# Substitutions in an antibody Fv against a molybdopterin synthase sulfur carrier subunit

The target is the molybdopterin synthase sulfur carrier subunit from Loigolactobacillus.

Target sequence: MFTVKLFAVLAEQVAQNEVQLPLKTPITAATVKQAMAKKFPQTTPVLTDCLVAVNQTFVTDESFQPEEVREVALIPPVSGG

Starting Fv: VH: QVQLQESGPGLVKPSETLSLTCTVSGFTSELEAVHWVRQAPGKGLEWLGVIFVIGIHAYNTPFTSRLTISVDTSKNQFSLKLSSVTAADTAVYYCARQDSSGNFHWGQGTLVTVSS VL: EIVLTQSPDFQSVTPKEKVTITCRASQSVSNHLHWYQQKPDQSPKLLIKHATTLVSGIPSRFSGSGSGTDFTLTINSLEAEDAATYYCQQLKGLPPTFGQGTKLEIK

The predicted pose of the binder on its target:
Amino acid sequence: MFTVKLFAVLAEQVAQNEVQLPLKTPITAATVKQAMAKKFPQTTPVLTDCLVAVNQTFVTDESFQPEEVREVALIPPVSGG
Amino acid sequence: QVQLQESGPGLVKPSETLSLTCTVSGFTSELEAVHWVRQAPGKGLEWLGVIFVIGIHAYNTPFTSRLTISVDTSKNQFSLKLSSVTAADTAVYYCARQDSSGNFHWGQGTLVTVSS
Amino acid sequence: EIVLTQSPDFQSVTPKEKVTITCRASQSVSNHLHWYQQKPDQSPKLLIKHATTLVSGIPSRFSGSGSGTDFTLTINSLEAEDAATYYCQQLKGLPPTFGQGTKLEIK
Repeated sequence: MFTVKLFAVLAEQVAQNEVQLPLKTPITAATVKQAMAKKFPQTTPVLTDCLVAVNQTFVTDESFQPEEVREVALIPPVSGG
Repeated sequence: QVQLQESGPGLVKPSETLSLTCTVSGFTSELEAVHWVRQAPGKGLEWLGVIFVIGIHAYNTPFTSRLTISVDTSKNQFSLKLSSVTAADTAVYYCARQDSSGNFHWGQGTLVTVSS
Repeated sequence: EIVLTQSPDFQSVTPKEKVTITCRASQSVSNHLHWYQQKPDQSPKLLIKHATTLVSGIPSRFSGSGSGTDFTLTINSLEAEDAATYYCQQLKGLPPTFGQGTKLEIK
């Protein structure tokens, strides 16, 4: 289980600033989003455009072993305006 | 209007480190960010990197080994360090705030010349 | 990375004429496409955000259209002060990228 930090609309949709997700090897931006959508299906539309950060750095295609991951964050897109 | 002010030395010697500071008045959201963009004389805009108020960052791929972007929210300051500079790093350097509505607010820019 | 290609690179134009500038993205950016005007020795100025939204304070002769990969900036009746270089920018993904620029000059 991994702590995933949530912000803005994601935190509002789940009513939590952090959640626990079961992340399996390899940990990637895609698998983080998949685990989030599985546990909290209401977040699925927002997750499409979310950015994923691992250890304070935005990631795209990188993969991680569980022992490499200290923190994960989901950053929702800037909407509207 | 958000005020952004770049500051730093205008002249840097080759192989040394370019250091810039951007002071930004007030943020309303933890998802606001500051981008660093540069423009070589007569050339287009080149994105260098971004850091969010919460400290999460990304660098453009060519710069990952030389670039450090940081934030000190207690001082409303964002910093850029670019190591091992060459004449190719001569440019006007901009900081730009991205607010929670997606608007970009640009500083006035500061010219940094890399010369012996 | 998402490459933005503008057309034309340069155009010499007559006042009062309609000008169109195109921006093509190498992959879909949805509506996360923004247009900037930059005059000599000035920072870029945001004109249009999210492909079509005119920024407050920008003259109504400017408009944007498009979605996905094909976008257009239109100046409906060119004024002398519109001589500048125009850039498109995408903020769909990382890294954000800019088009190469379109320079407009007055005849």

All structures and changes in binding described here come from a computational assessment of predicted interfaces, and none has been measured.

## CDR-H2 and CDR-H3

The first mutant has tyrosine in place of H:Phe52, a CDR-H2 residue that rests against the target's Phe58 and Ile75 (H: and L: mark the binder's heavy and light chains, each numbered sequentially). It is a better predicted binder than the start and becomes the best design so far. Tyrosine meets the same two residues, so the contacts do not explain the gain.

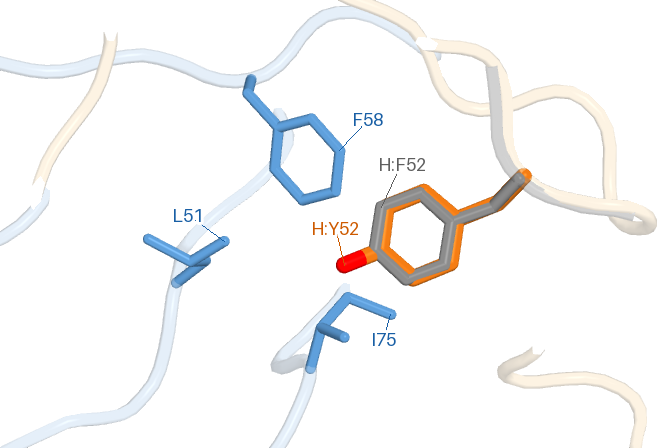
Tyrosine (orange) in place of H:Phe52 (gray), with target Leu51, Phe58 and Ile75 in blue. These views use one predicted model apiece and draw its polar contacts as dashes; the text counts only contacts that most of the models share.

In CDR-H3, phenylalanine goes in place of H:Ser100, which only grazes target Val78 and Ser79. Predicted binding is about the same, and serine is kept. The ring lies against Val78, and the residue forms a main-chain hydrogen bond with Ser79. Both partners are near the target's C-terminus, where flexibility may limit the value of added contacts.

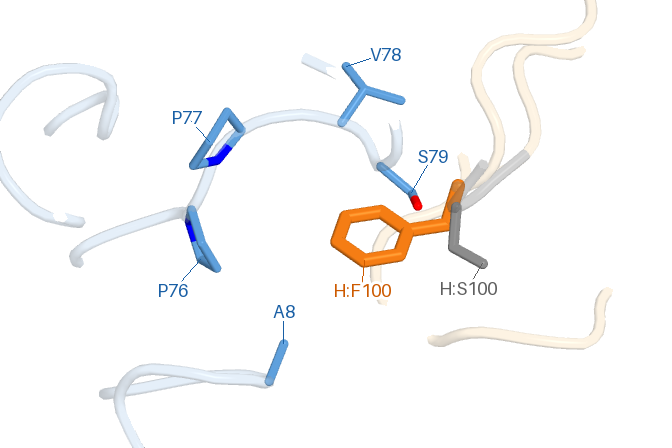
Phenylalanine in place of H:Ser100, with target Ala8, Pro76, Pro77, Val78 and Ser79.

The next mutant carries lysine in place of H:His57. This CDR-H2 histidine pairs its backbone with those of target Gln56 and Phe58, and its side chain adds a hydrogen bond to the Gln56 backbone. The mutant is a comparable predicted binder and is not carried forward. Lysine loses the side-chain bond but preserves the backbone pairing, which suggests that the main chain matters more here.

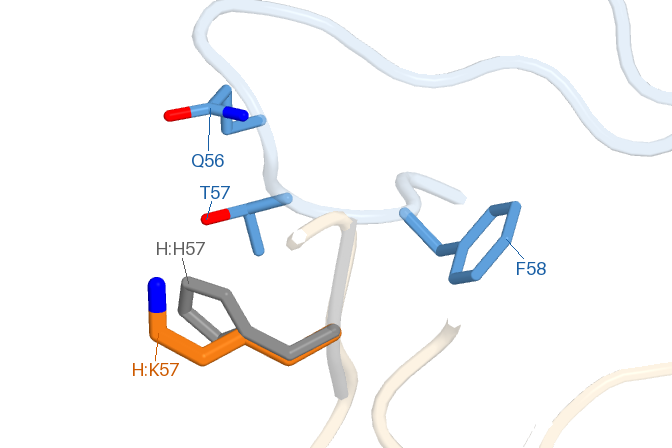
Lysine in place of H:His57, with target Gln56, Thr57 and Phe58.

Glutamate is then tried in place of the neighboring H:Ile56, which sits among target Ala53, Gln56, Phe58 and Ile75. The result is a poorer predicted binder, so isoleucine stays. Glutamate still reaches the first three residues but loses Ile75, and its charge comes close to that of target Glu71. Elsewhere, H:Leu31 also loses Ile75, while L:His50 gains a hydrogen bond to the backbone of target Gly80. The likely costs are a carboxylate on a largely nonpolar surface and repulsion between like charges.

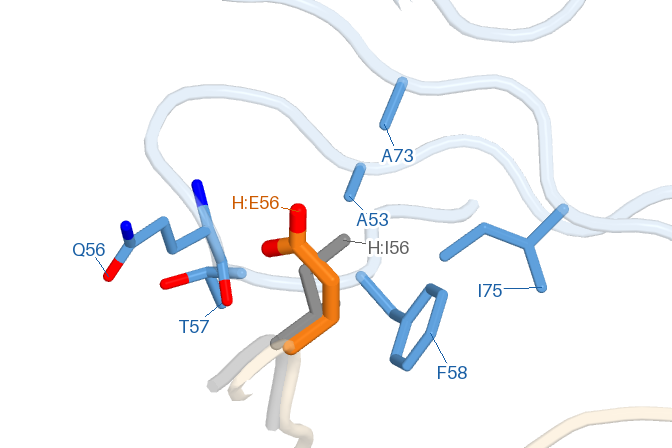
Glutamate in place of H:Ile56, with target Ala53, Gln56, Thr57, Phe58, Ala73 and Ile75.

Lysine in place of H:Ile56 brings the opposite charge to the same cluster of target residues. This mutant is a far poorer predicted binder and is set aside. Its complex cannot be modelled with confidence, so any explanation is tentative. Since both charges are disfavored, repulsion from target Glu71 is unlikely to be the whole story, and the site probably prefers a compact hydrophobic side chain.

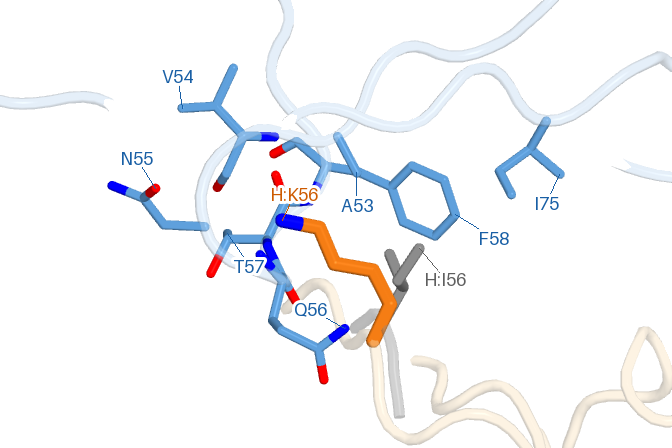
Lysine in place of H:Ile56, laid onto the earlier design's pose, with target Ala53 through Phe58 and Ile75.

Further along CDR-H2, glycine stands in place of H:Ala58, which contacts target Phe58. This gives a better predicted binder, and the best design so far now holds both H:Tyr52 and H:Gly58. Glycine itself hardly reaches Phe58, but H:Val50 now packs against that residue, and L:His32 meets target Asp49. Removing the methyl group may let the two proteins settle together differently, trading a small contact for better packing elsewhere.

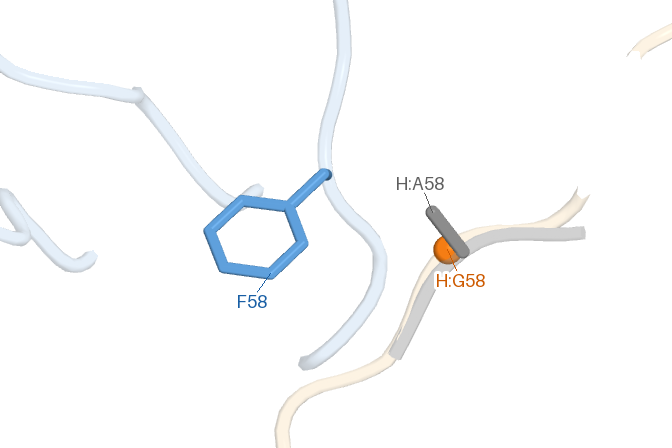
Glycine in place of H:Ala58, with target Phe58.

Serine is next put in place of H:Ile54, a CDR-H2 residue that leans on target Phe7 and hydrogen-bonds through its backbone to target Gln56. A far poorer predicted binder results, and the substitution is dropped. The backbone bond survives, but the Phe7 contact disappears, as does a hydrogen bond between H:His57 and target Thr57. Serine is presumably too small and polar to cover the aromatic ring as isoleucine does.

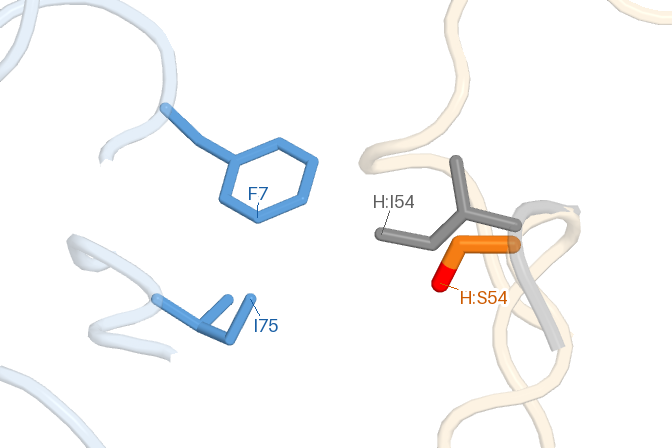
Serine in place of H:Ile54, with target Phe7 and Ile75.

## Around target Leu51, Phe58 and Ile75

In CDR-L3, phenylalanine goes in place of L:Pro96, which has no lasting contact with the target. The mutant is a better predicted binder, and L:Phe96 joins the two heavy-chain substitutions in the best design so far. The new ring only brushes target Leu51, but nearby L:Leu94 now packs against that leucine. The benefit may therefore be indirect, with the added bulk or the loss of proline's constraint repositioning the loop.

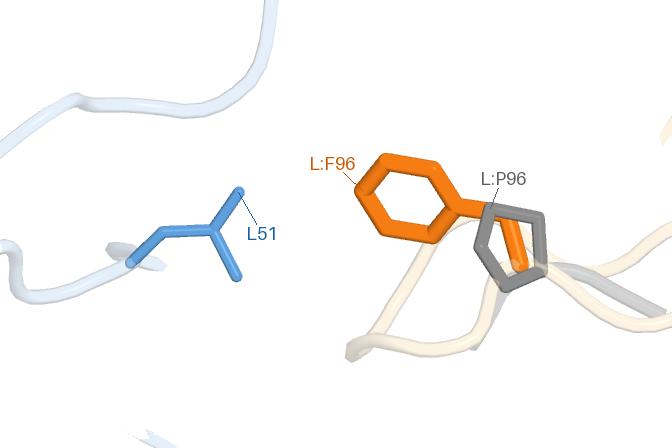
Phenylalanine in place of L:Pro96, with target Leu51.

On this background, asparagine is tried in place of H:Ile56, which still contacts target Ala53, Gln56, Phe58 and Ile75. It makes a poorer predicted binder and is not retained. Asparagine keeps Ala53 and Phe58 but loses Gln56 and Ile75, and a new contact between H:Leu31 and target Ala8 does not make up the difference. Asparagine is neutral and close to isoleucine in size, so reduced hydrophobicity is the likeliest weakness shared by all three replacements.

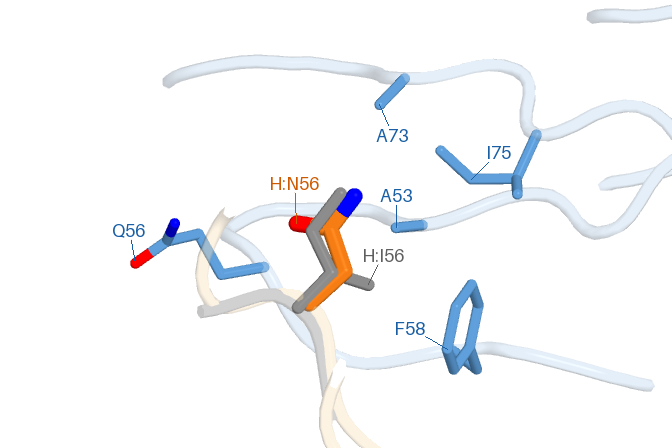
Asparagine in place of H:Ile56, with target Ala53, Gln56, Phe58, Ala73 and Ile75.

Another mutant has aspartate in place of H:Leu31, the CDR-H1 residue that lies against target Phe7, Ile75 and Pro76. It is a poorer predicted binder than the best design so far, which keeps its leucine. Aspartate makes no persistent contact with the target. A short, charged side chain probably gains more from remaining in water than from approaching these nonpolar residues.

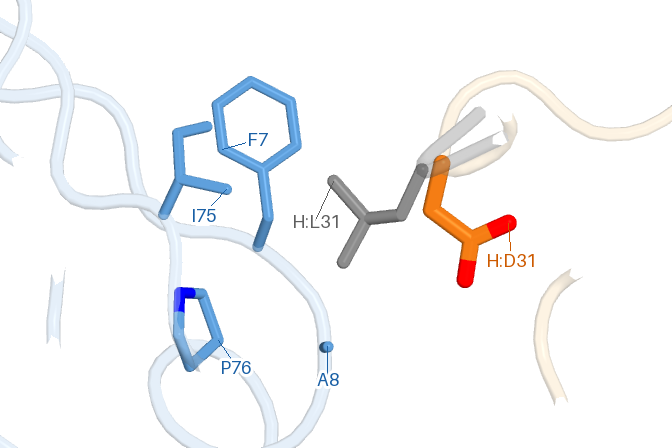
Aspartate in place of H:Leu31, with target Phe7, Ala8, Ile75 and Pro76.

Phenylalanine in place of H:Tyr52 restores the starting residue at a position that touches target Phe58 and Ile75. The mutant is about as good a predicted binder, and tyrosine remains. The contacts are again the same for either ring. Tyrosine's earlier advantage is thus not evident alongside H:Gly58 and L:Phe96, which argues against an essential role for its hydroxyl group.

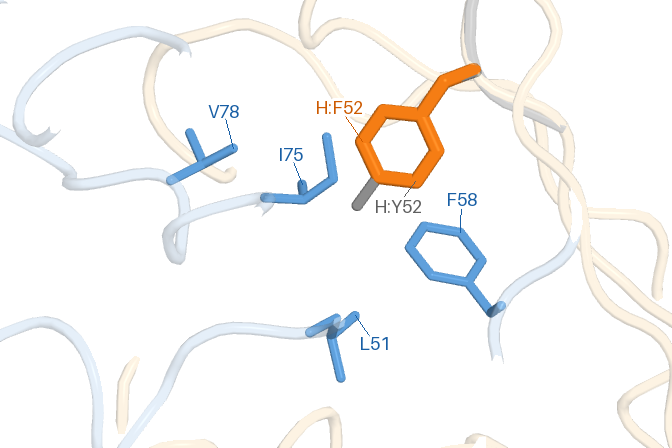
Phenylalanine in place of H:Tyr52, with target Leu51, Phe58, Ile75 and Val78.

## CDR-H1 and the target's C-terminal tail

Aspartate is introduced in place of H:Glu32, a CDR-H1 residue with no stable partner on the target. Predicted binding is essentially unchanged, and glutamate is kept. Aspartate finds no partner either. Shortening the side chain while preserving its charge apparently alters little that the target encounters.

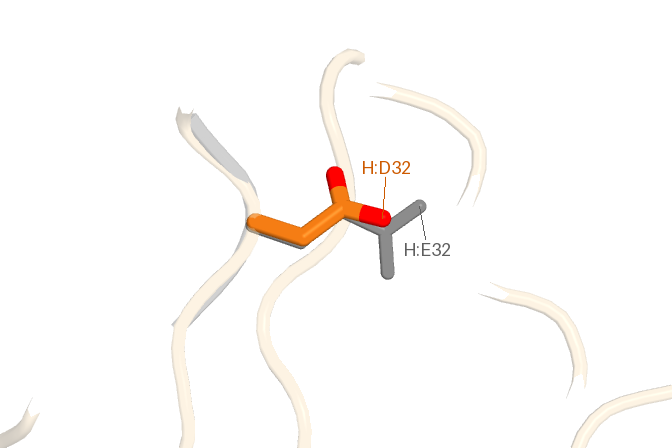
Aspartate in place of H:Glu32, with no target residue near enough to be drawn.

In CDR-H3, glutamine goes in place of H:Ser101, which makes only glancing contact with target Val78 and Ser79. The mutant is a similar predicted binder and is not adopted. The longer side chain also reaches target Gly80 and Gly81, but all its contacts remain faint and probably bury little surface.

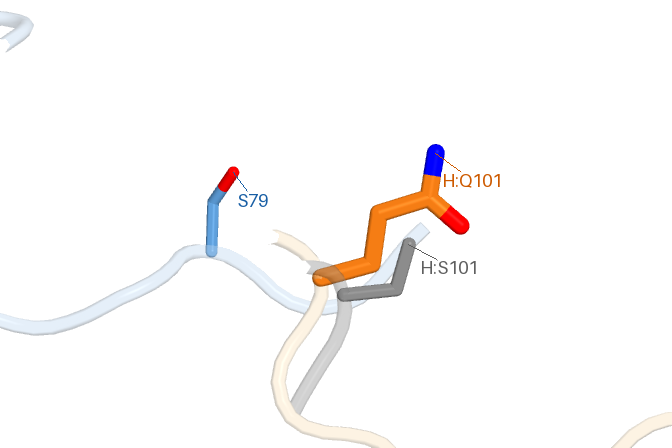
Glutamine in place of H:Ser101, with target Ser79.

Tryptophan in place of H:Ser101 puts a much larger group where serine skims target Val78 and Ser79. It yields neither a better nor a poorer predicted binder, so serine stays. The indole settles against Gly81, the target's last residue. A terminal glycine offers little surface and is likely to be mobile, which may be why the contact adds so little.

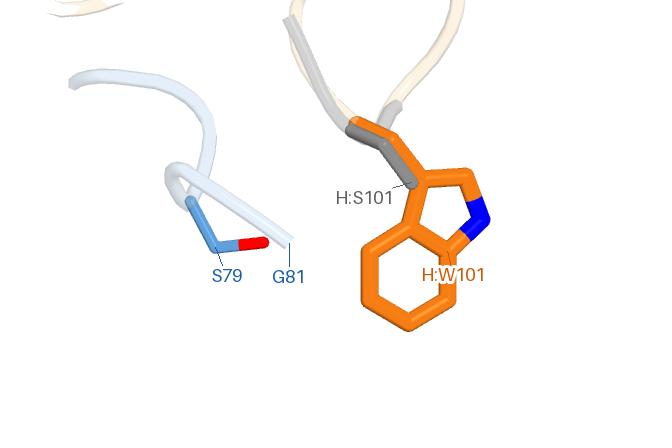
Tryptophan in place of H:Ser101, with target Ser79 and Gly81.

## The nonpolar surface and its margins

Threonine is tried in place of H:Tyr52, whose ring lies against target Phe58 and Ile75. Predicted binding holds roughly level, and the best design so far retains tyrosine. Threonine maintains the Phe58 contact but gives up Ile75. An aromatic ring therefore seems dispensable in this background, perhaps because H:Leu31 and H:Ile56 also cover Ile75.

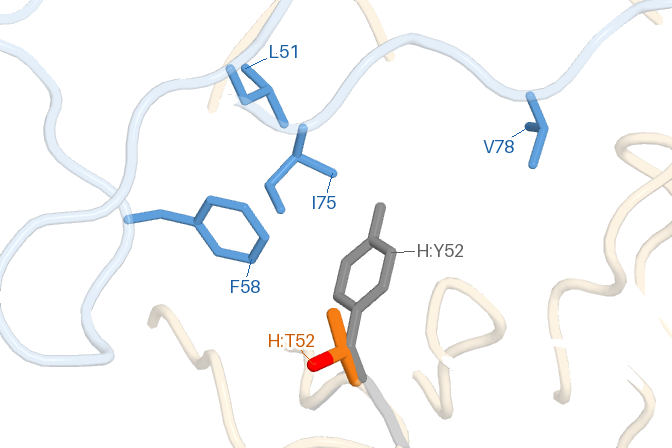
Threonine in place of H:Tyr52, with target Leu51, Phe58, Ile75 and Val78.

Alanine in place of H:Leu31 shortens the side chain that meets target Phe7, Ile75 and Pro76. This mutant is a poorer predicted binder and is discarded. Like aspartate, alanine has no sustained contact with the target. As it carries no charge, the two results together suggest that the position needs enough nonpolar bulk to reach the patch.

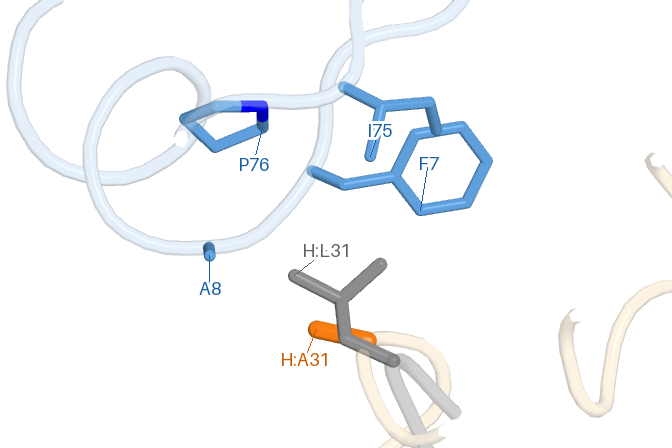
Alanine in place of H:Leu31, with target Phe7, Ala8, Ile75 and Pro76.

Aspartate is then put in place of H:Ser101, the residue lightly touching target Val78 and Ser79. The outcome is a roughly equivalent predicted binder, and serine is again kept. Aspartate grazes the same residues, along with target Gly80. With an amide, a large aromatic group and an acid all tolerated, this side chain appears to contribute little.

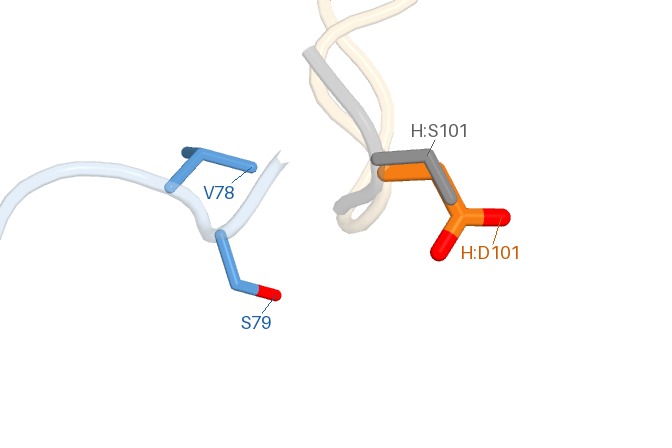
Aspartate in place of H:Ser101, with target Val78 and Ser79.

In CDR-L3, arginine goes in place of L:Leu94, which packs against target Leu51 and Phe58. The mutant is a far poorer predicted binder, so leucine is retained. Arginine forms a hydrogen bond to the Phe58 backbone and a salt bridge with target Glu62, but the packing against both hydrophobic residues is lost. The new polar interactions must compete with water and probably cannot repay that loss.

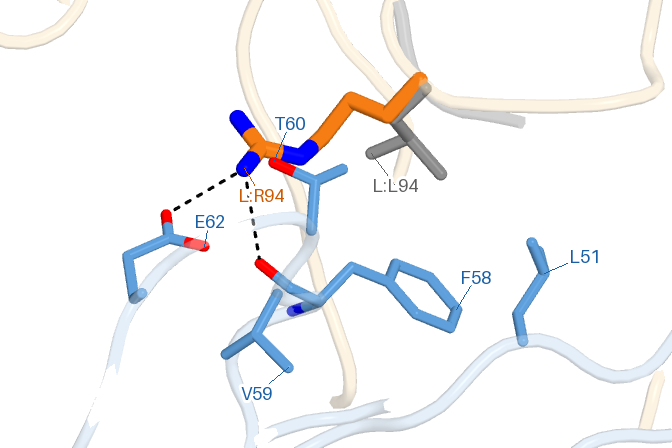
Arginine in place of L:Leu94, with target Leu51, Phe58, Val59, Thr60 and Glu62.

## The interface as a whole

The best design overall has tyrosine in place of H:Phe52, glycine in place of H:Ala58 and phenylalanine in place of L:Pro96. It is a far better predicted binder than the start, and its interface is modelled with confidence.

Final Fv: VH: QVQLQESGPGLVKPSETLSLTCTVSGFTSELEAVHWVRQAPGKGLEWLGVIYVIGIHGYNTPFTSRLTISVDTSKNQFSLKLSSVTAADTAVYYCARQDSSGNFHWGQGTLVTVSS VL: EIVLTQSPDFQSVTPKEKVTITCRASQSVSNHLHWYQQKPDQSPKLLIKHATTLVSGIPSRFSGSGSGTDFTLTINSLEAEDAATYYCQQLKGLPFTFGQGTKLEIK

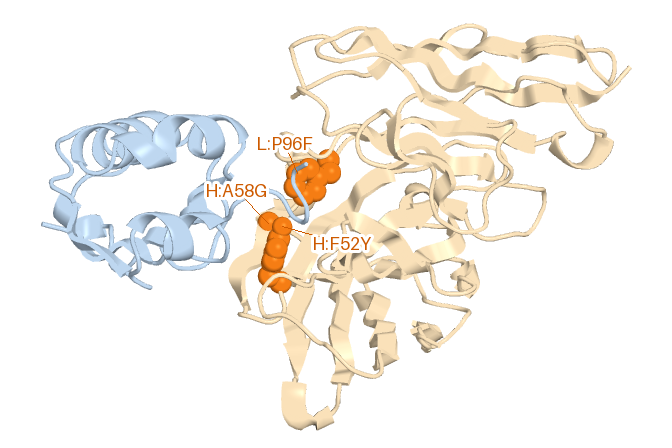
The final complex, with the target in pale blue, the binder in pale orange and the side chains that differ from the start as orange spheres.

The predictions favor a binder that covers the target's nonpolar surface with branched aliphatic side chains. H:Leu31 and H:Ile54 share target Phe7, H:Ile56 spans target Ala53, Phe58 and Ile75, and L:Leu94 bridges target Leu51 and Phe58. Charged, polar or much smaller replacements are best avoided at these positions, since every one tried weakens predicted binding, even when it adds a salt bridge.

Beside this core, the predictions favor H:Gly58 and L:Phe96, apparently because they help other residues pack. Tyrosine at H:52 is favored early on, although phenylalanine and threonine serve about equally in the final background. Polar contacts complete the modelled interface: H:His57 pairs with the target's backbone, as lysine also can, while L:His32 and L:Lys92 engage target Asp49 and L:His50 bonds to the backbone of target Val78. These three light-chain residues are untested by substitution. The changes tried at H:Glu32, H:Ser100 and H:Ser101 make little predicted difference, so preserving the hydrophobic core takes priority over adding contacts with the target's tail.